# Side-chain swaps in an antibody Fv against a trigger factor domain protein

The target was the trigger factor C-terminal domain-containing protein from Candidatus Moranbacteria.

Target sequence: MALDQEALKKELIEAFHLEDVPEDKQEMLLAKIGESLMKRIFLETMEKMGDDGVKEYEALLEKEPTQETIEVFLESKIPGYNIFIRGVVTKFKEEMVEGAK

Starting Fv, with heavy (HC) and light (LC) chains each numbered sequentially: VH: QITLKESGPTLVKPTQTLTLTCTVSGFSILGVIGHWIRQPPGKALEWLGVIFDPRIKGYNAAFMSRLTITKDNSKNQVVLTMNNMDPVDTATYYCAREDVSVFALQYWGQGTLVTVSS VL: DIQMTQSPSSLSASVGDRVTITCKASQDVLLEIAWYQQKPGKAPKLLIYDAEKLHTGVPDRFSGSGYGTDFTFTISSLQPEDIATYFCQQDSFLSSTFGQGTKLEIK

Predicted starting complex, target first:
Amino acid sequence: MALDQEALKKELIEAFHLEDVPEDKQEMLLAKIGESLMKRIFLETMEKMGDDGVKEYEALLEKEPTQETIEVFLESKIPGYNIFIRGVVTKFKEEMVEGAK
Amino acid sequence: QITLKESGPTLVKPTQTLTLTCTVSGFSILGVIGHWIRQPPGKALEWLGVIFDPRIKGYNAAFMSRLTITKDNSKNQVVLTMNNMDPVDTATYYCAREDVSVFALQYWGQGTLVTVSS
Amino acid sequence: DIQMTQSPSSLSASVGDRVTITCKASQDVLLEIAWYQQKPGKAPKLLIYDAEKLHTGVPDRFSGSGYGTDFTFTISSLQPEDIATYFCQQDSFLSSTFGQGTKLEIK
């Protein structure tokens, strides 16, 4: 993915206030949060590309592309893909924190 | 709009392999995602697995040794293959999909009965 | 492996009663819980997603609440057409679990 995993892990620890959670419970929560976030990024990316973009994406995957090739493709379909991902992460954090209330 | 239809109904003998197809119709950006769920008569829903794309799949651990989910993008089909069928596998099998706006199984097929009997 | 424990397994109530069904997850699932209604011979129908959000077209007598591990589904005033089995579901990126269901009957 376009995100640095260690930087994202730290960001999620801060956003969900996990700093004081025991390490084994923290790892479980981060795994669950990470799975939910990956699902949201995938679905938001598909929606953003639209039907034609998704068809091209599926055709690309049939060629067994490298991760670099996939990243180039995503940038071509969503100019500024890193900024788009940051937007999805921000919305995800807001939704999960708001739901905790 | 978006509709799902499972193949069948199917009669299978014990030890045989079940193959079910879920054909997706209509315009959808979620065409790459398919879930399979089954329900034995009078019993609870059992989630079997999901495919997001050919490389990203998840299976229920109880079935993963016998279960394969694949995708045929040219036919808009999600395919369930389940080996070594047994009478306890008799159930209604459903395919289902998520909607990006809902993040839950909004779209379900009507279900197909699979009977495993000699 | 996340387990979803749904209670009660069956319930009998009168028209107009308030009905409450609970689900407990074995691990924190945030708000990623959905509730489904299933009538005999039919596919499940989505009622509630993200623990509390009402799906389009679902009557507002249905509601949900909870976060983390403990979730509640409520019918504020039971109607005759609400006879069904109700399921909660935890759904993750590559994994999902349904509760065992609650069969709702009218006295």

All structures and binding effects described here were computed, not measured.

## Design 1: HC Ile29His, Asp53Trp and Glu98Trp

Three swaps were made in the starting Fv, the first baseline. HC Ile29 had rested against target Met46, Glu47 and Gly50, HC Asp53 had touched target Leu61, and HC Glu98 had formed a salt bridge with target Lys39.

The combination was a predicted loss, and the Fv could not be placed reliably on the target. Two bulky tryptophans and a forfeited charge pair were plausible causes, but no swap could be singled out.

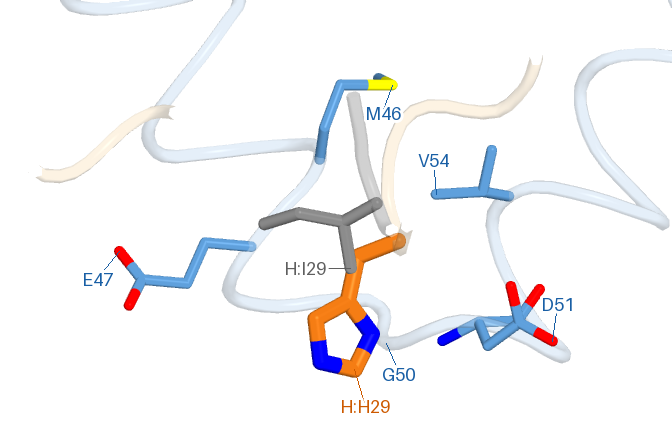
HC Ile29His overlaid on the baseline pose, with the old side chain gray, the new one orange, and target residues including Met46, Glu47 and Gly50 blue. Each close-up shows one of several predicted models, with close polar atoms joined by dashes; the text goes by what most predictions agree on, which may be fewer bonds.

## Design 2: LC Leu30Ala

LC Leu30, which lay against target Lys32, Ile33 and Met96, was shortened to alanine. This design was expected to be a weaker binder. No dependable complex emerged, perhaps because a methyl group could not cover the nonpolar surface that leucine had buried.

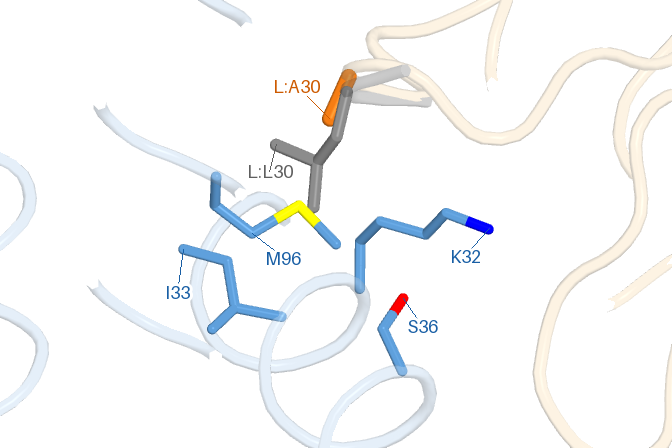
LC Leu30Ala overlaid on the baseline pose, near target Lys32, Ile33 and Met96.

## Design 3: HC Ile29Leu, HC Phe52Ile and LC Phe93Arg

Leucine replaced HC Ile29 beside target Met46, Glu47 and Gly50, and isoleucine replaced HC Phe52 against target Phe42. Arginine replaced LC Phe93, which had covered target Glu35, Met38 and Lys39.

Together they were computed to be unfavorable, leaving the binding geometry uncertain. Removing two aromatic rings or bringing a positive charge near target Lys39 may have contributed.

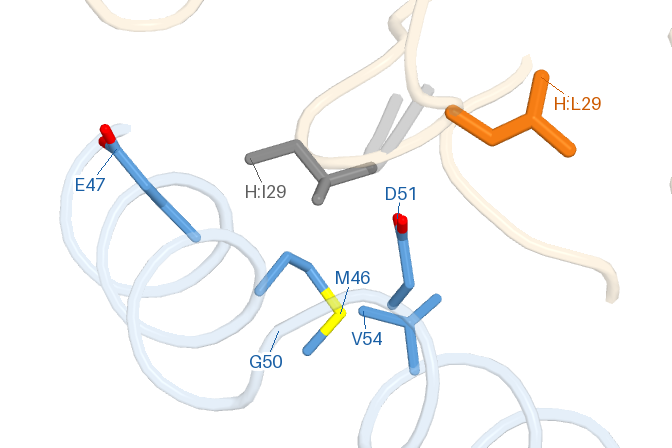
HC Ile29Leu beside target Met46, Glu47 and Gly50.

## Design 4: LC Leu31Asp

LC Leu31 touched target Met96 and Gly99 before becoming aspartate. The swap was predicted to be harmful. With no trustworthy model of the complex, the reason was tentative: a short acidic side chain might suit neither the methionine nor nearby target Glu95.

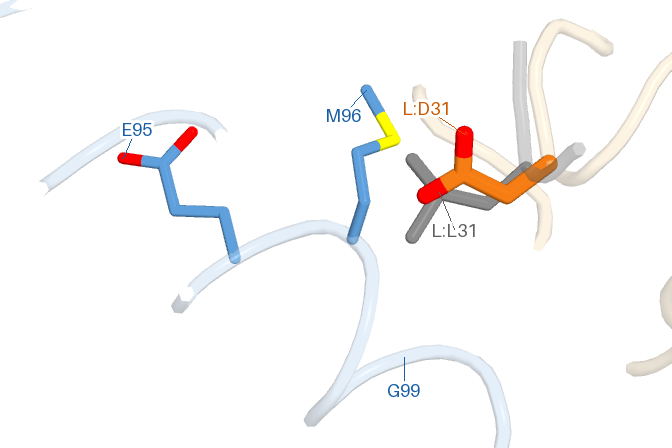
LC Leu31Asp overlaid on the baseline pose, near target Glu95, Met96 and Gly99.

## Design 5: LC Asp91Glu

LC Asp91, a salt-bridge partner of target Lys39, was lengthened to glutamate. A predicted loss followed, and the new contacts could not be assigned. Since the charge was unchanged, the extra methylene group may have been difficult to accommodate.

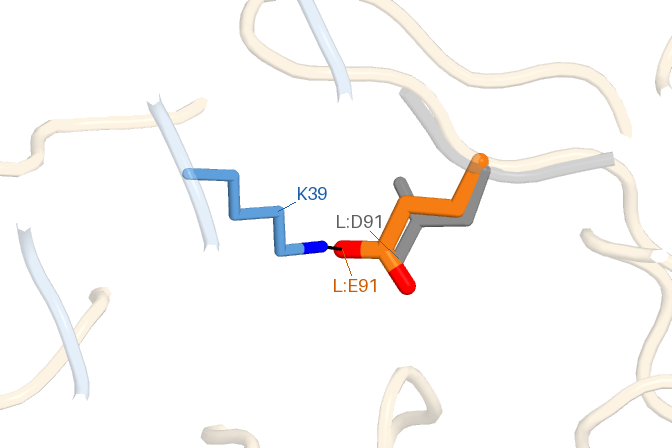
LC Asp91Glu beside target Lys39.

## Design 6: HC Ile29Arg

With the starting Fv still the baseline, arginine replaced HC Ile29 against target Met46, Glu47 and Gly50. The result was a large predicted gain, and this design became the baseline.

Arginine lay along target Glu47 and formed a salt bridge with it. HC Leu30 also reached that glutamate, HC Phe52 met target Leu43, and HC Asp53 gained contact with target Phe42 as HC Ile33 lost it. A polar side chain probably suited this acidic patch better than a hydrocarbon did.

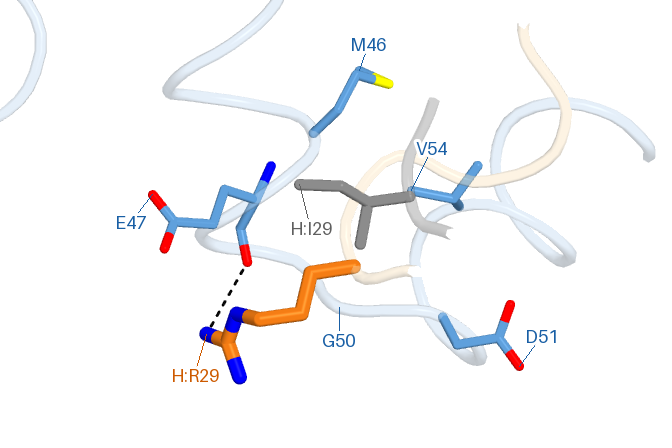
HC Ile29Arg near target Met46, Glu47 and Asp51.

## Design 7: LC Asp91Gly

Glycine replaced LC Asp91, which had paired with target Lys39 and made a backbone hydrogen bond to target Lys32. The swap was predicted to be harmless but offered no advantage, so aspartate stayed.

Glycine only grazed target Lys32, and HC Asp53 left target Phe42. The salt bridge appeared dispensable in this baseline, consistent with excess length having been glutamate's problem.

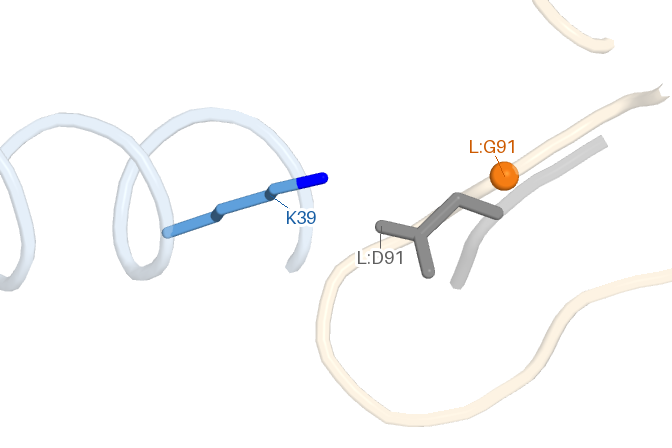
LC Asp91Gly beside target Lys39.

## Design 8: HC Phe52Pro, HC Val100Ile and LC Leu31Asn

Before these swaps, HC Phe52 contacted target Phe42 and Leu43, HC Val100 met target Glu44 and Glu47, and LC Leu31 touched target Met96.

The design was expected to be a much weaker binder and gave no convincing bound arrangement. Proline removed an aromatic ring and could have distorted CDR-H2, although its effect was not separated from the others.

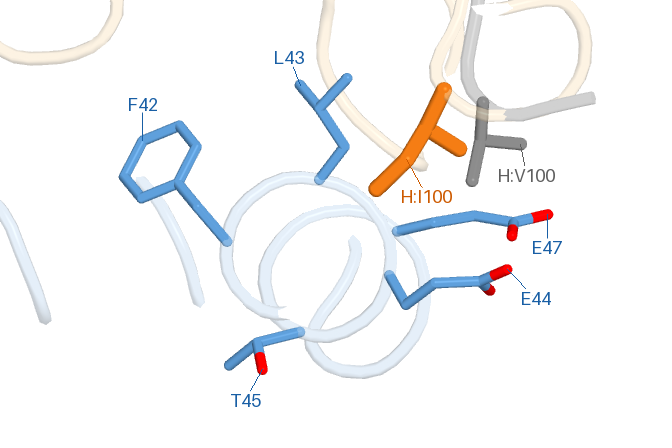
HC Val100Ile overlaid on the baseline pose, near target Leu43, Glu44 and Glu47.

## Design 9: HC Phe103Ile

In CDR-H3, isoleucine replaced HC Phe103, whose ring had leaned on target Arg40 and Leu43. This swap was computed to be favorable and joined the baseline.

Isoleucine kept both contacts and added target Lys39, suggesting that a compact, branched side chain fitted this helix more closely. The predicted gain came even though HC Asp99 now sat near the similarly charged target Glu47.

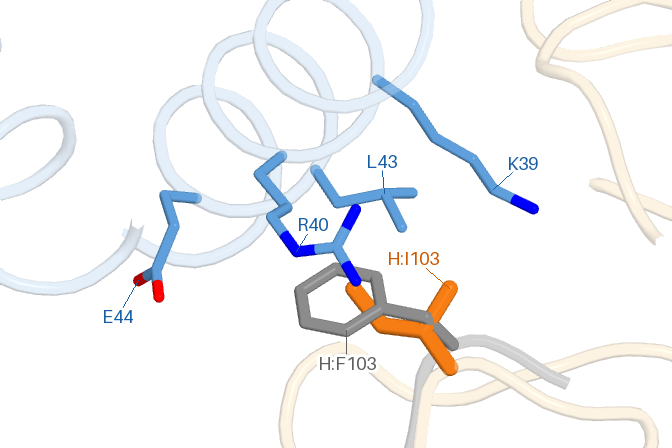
HC Phe103Ile against target Lys39, Arg40 and Leu43.

## Design 10: HC Arg29His

HC Arg29, which in this baseline touched target Glu47 without a salt bridge, became histidine. Predicted binding was about unchanged, and arginine was retained.

Histidine made the same contact, so polarity and packing may have mattered more than a full positive charge. Its tolerance here also cast suspicion on the tryptophans of Design 1, though the baselines differed.

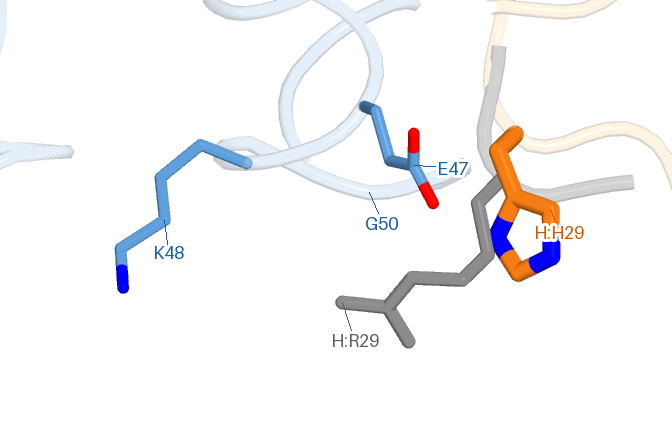
HC Arg29His near target Glu47, Lys48 and Gly50.

## Design 11: HC Glu98Asp, HC Val100Ile and LC Leu31Met

HC Glu98 had both packed against target Lys39 and paired with its charge. HC Val100 had touched target Leu43, Glu44 and Glu47, and LC Leu31 had met target Met96. Swapping all three produced a predicted loss.

Isoleucine and methionine kept their predecessors' partners, while aspartate retained only the salt bridge. Among other shifts, HC Asp53 traded target Phe42 for a hydrogen bond to target Tyr57, and HC Pro54 left target Glu58. Looser packing was a possible explanation, with no single swap clearly responsible.

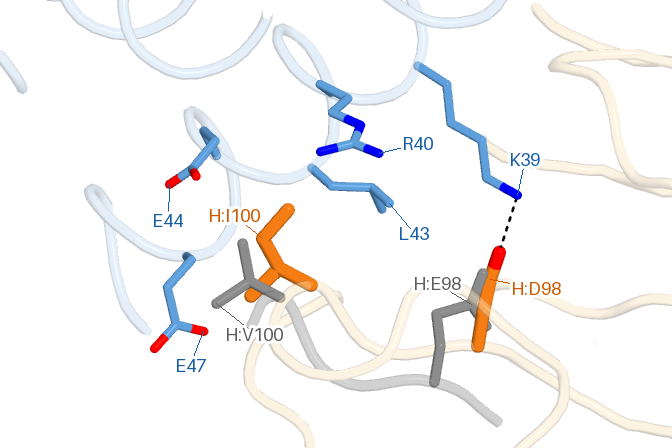
HC Val100Ile and Glu98Asp near target Lys39, Leu43, Glu44 and Glu47.

## Design 12: HC Pro54Ile

Isoleucine replaced HC Pro54, a CDR-H2 neighbor of target Glu58. The swap was computed to be neutral and was not kept.

Isoleucine reached target Leu61 and Glu62, and HC Asp53 hydrogen-bonded to target Tyr57. However, HC Phe52 and Asp53 lost target Leu43 and Phe42, respectively, so the changes may have canceled out.

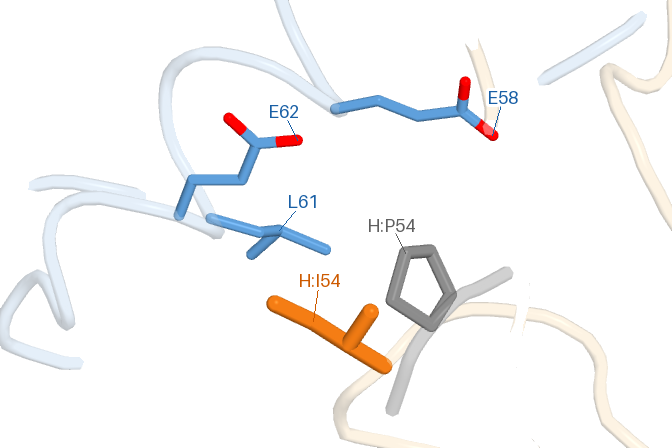
HC Pro54Ile near target Glu58, Leu61 and Glu62.

## Design 13: LC Leu30Val

LC Leu30, now resting on target Lys32 and Ile33, was swapped for valine. This was predicted to be harmful.

Valine merely brushed target Leu29 and Ile33. LC Glu32 lost its salt bridge to target Lys32 and its contact with target Met96, and LC Asp91 lost its backbone hydrogen bond. As with alanine, the side chain seemed too short.

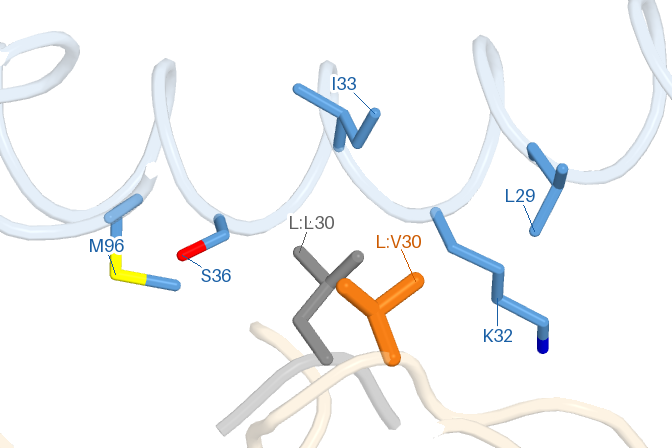
LC Leu30Val near target Leu29, Lys32 and Ile33.

## Design 14: LC Phe93Ile

In CDR-L3, isoleucine replaced LC Phe93, which had spanned target Glu35, Met38, Lys39 and Phe42. The design was expected to be a weaker binder.

Isoleucine kept all but target Phe42. The HC gained contacts with target Asp51 and Glu58 but gave up some with target Phe42, Leu43 and Glu47. The ring's reach probably helped seat the Fv on this helix.

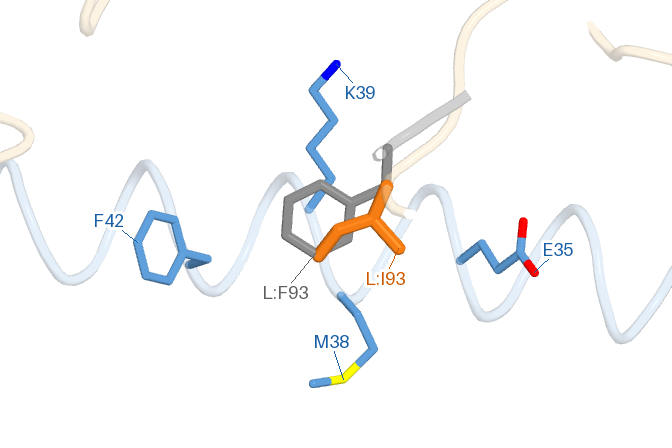
LC Phe93Ile beside target Glu35, Met38, Lys39 and Phe42.

## Design 15: HC Val100His, LC Leu31Lys and LC Ile33Leu

HC Val100 had contacted target Leu43, Glu44 and Glu47, and LC Leu31 had touched target Met96. LC Ile33 had no consistent target partner. The three swaps together were predicted to be helpful and were carried forward.

Histidine lay against target Leu43 and Glu47. Lysine preserved the contact with target Met96 and added a hydrogen bond to the backbone of target Glu95, while LC Leu33 still made no steady contact. Lysine's hydrocarbon stem and polar tip offered a plausible explanation, but the credit belonged to the set.

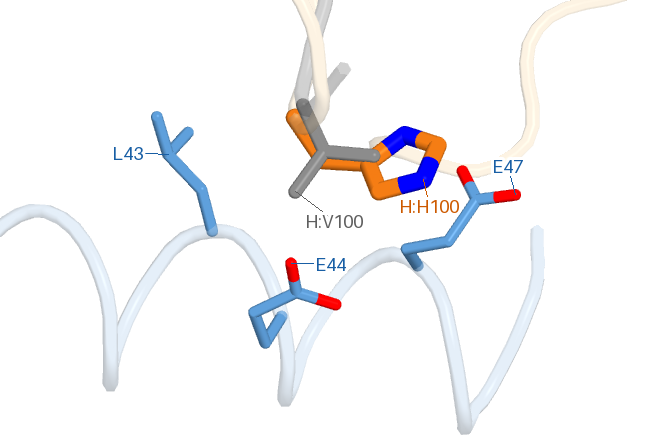
HC Val100His near target Leu43, Glu44 and Glu47.

## The resulting Fv

Design 15 was the best overall, a large predicted gain over the start with a confidently modeled interface. It carried HC Ile29Arg, Val100His and Phe103Ile, plus LC Leu31Lys and Ile33Leu.

Final sequence: VH: QITLKESGPTLVKPTQTLTLTCTVSGFSRLGVIGHWIRQPPGKALEWLGVIFDPRIKGYNAAFMSRLTITKDNSKNQVVLTMNNMDPVDTATYYCAREDHSVIALQYWGQGTLVTVSS VL: DIQMTQSPSSLSASVGDRVTITCKASQDVLKELAWYQQKPGKAPKLLIYDAEKLHTGVPDRFSGSGYGTDFTFTISSLQPEDIATYFCQQDSFLSSTFGQGTKLEIK

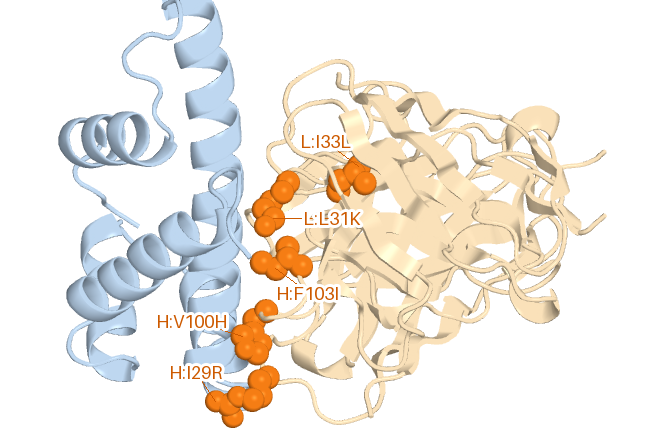
The final complex, with the target pale blue, the Fv pale orange and side chains differing from the start shown as orange spheres.

## What the predictions favored

The modeled interface centered on the target helix from Lys32 to Glu47. Along it, the predictions favored hydrophobic side chains of particular shapes: leucine at LC 30, phenylalanine at LC 93 and isoleucine at HC 103. HC Phe52 covered target Phe42 and Leu43, though it was never swapped alone.

Near target Glu47, they favored a polar residue at HC 29, either arginine or histidine. Acidic HC Glu98 and LC Glu32 complemented the basic target residues Lys32, Lys39 and Arg40, while LC 91 accepted aspartate or glycine. HC His100, LC Lys31 and LC Leu33 were supported only as a group.

The predictions argued against shortening LC Leu30, lengthening LC Asp91, placing aspartate at LC 31 or removing the ring of LC Phe93. With less certainty, they also discouraged proline at HC 52 and tryptophans at HC 53 and 98.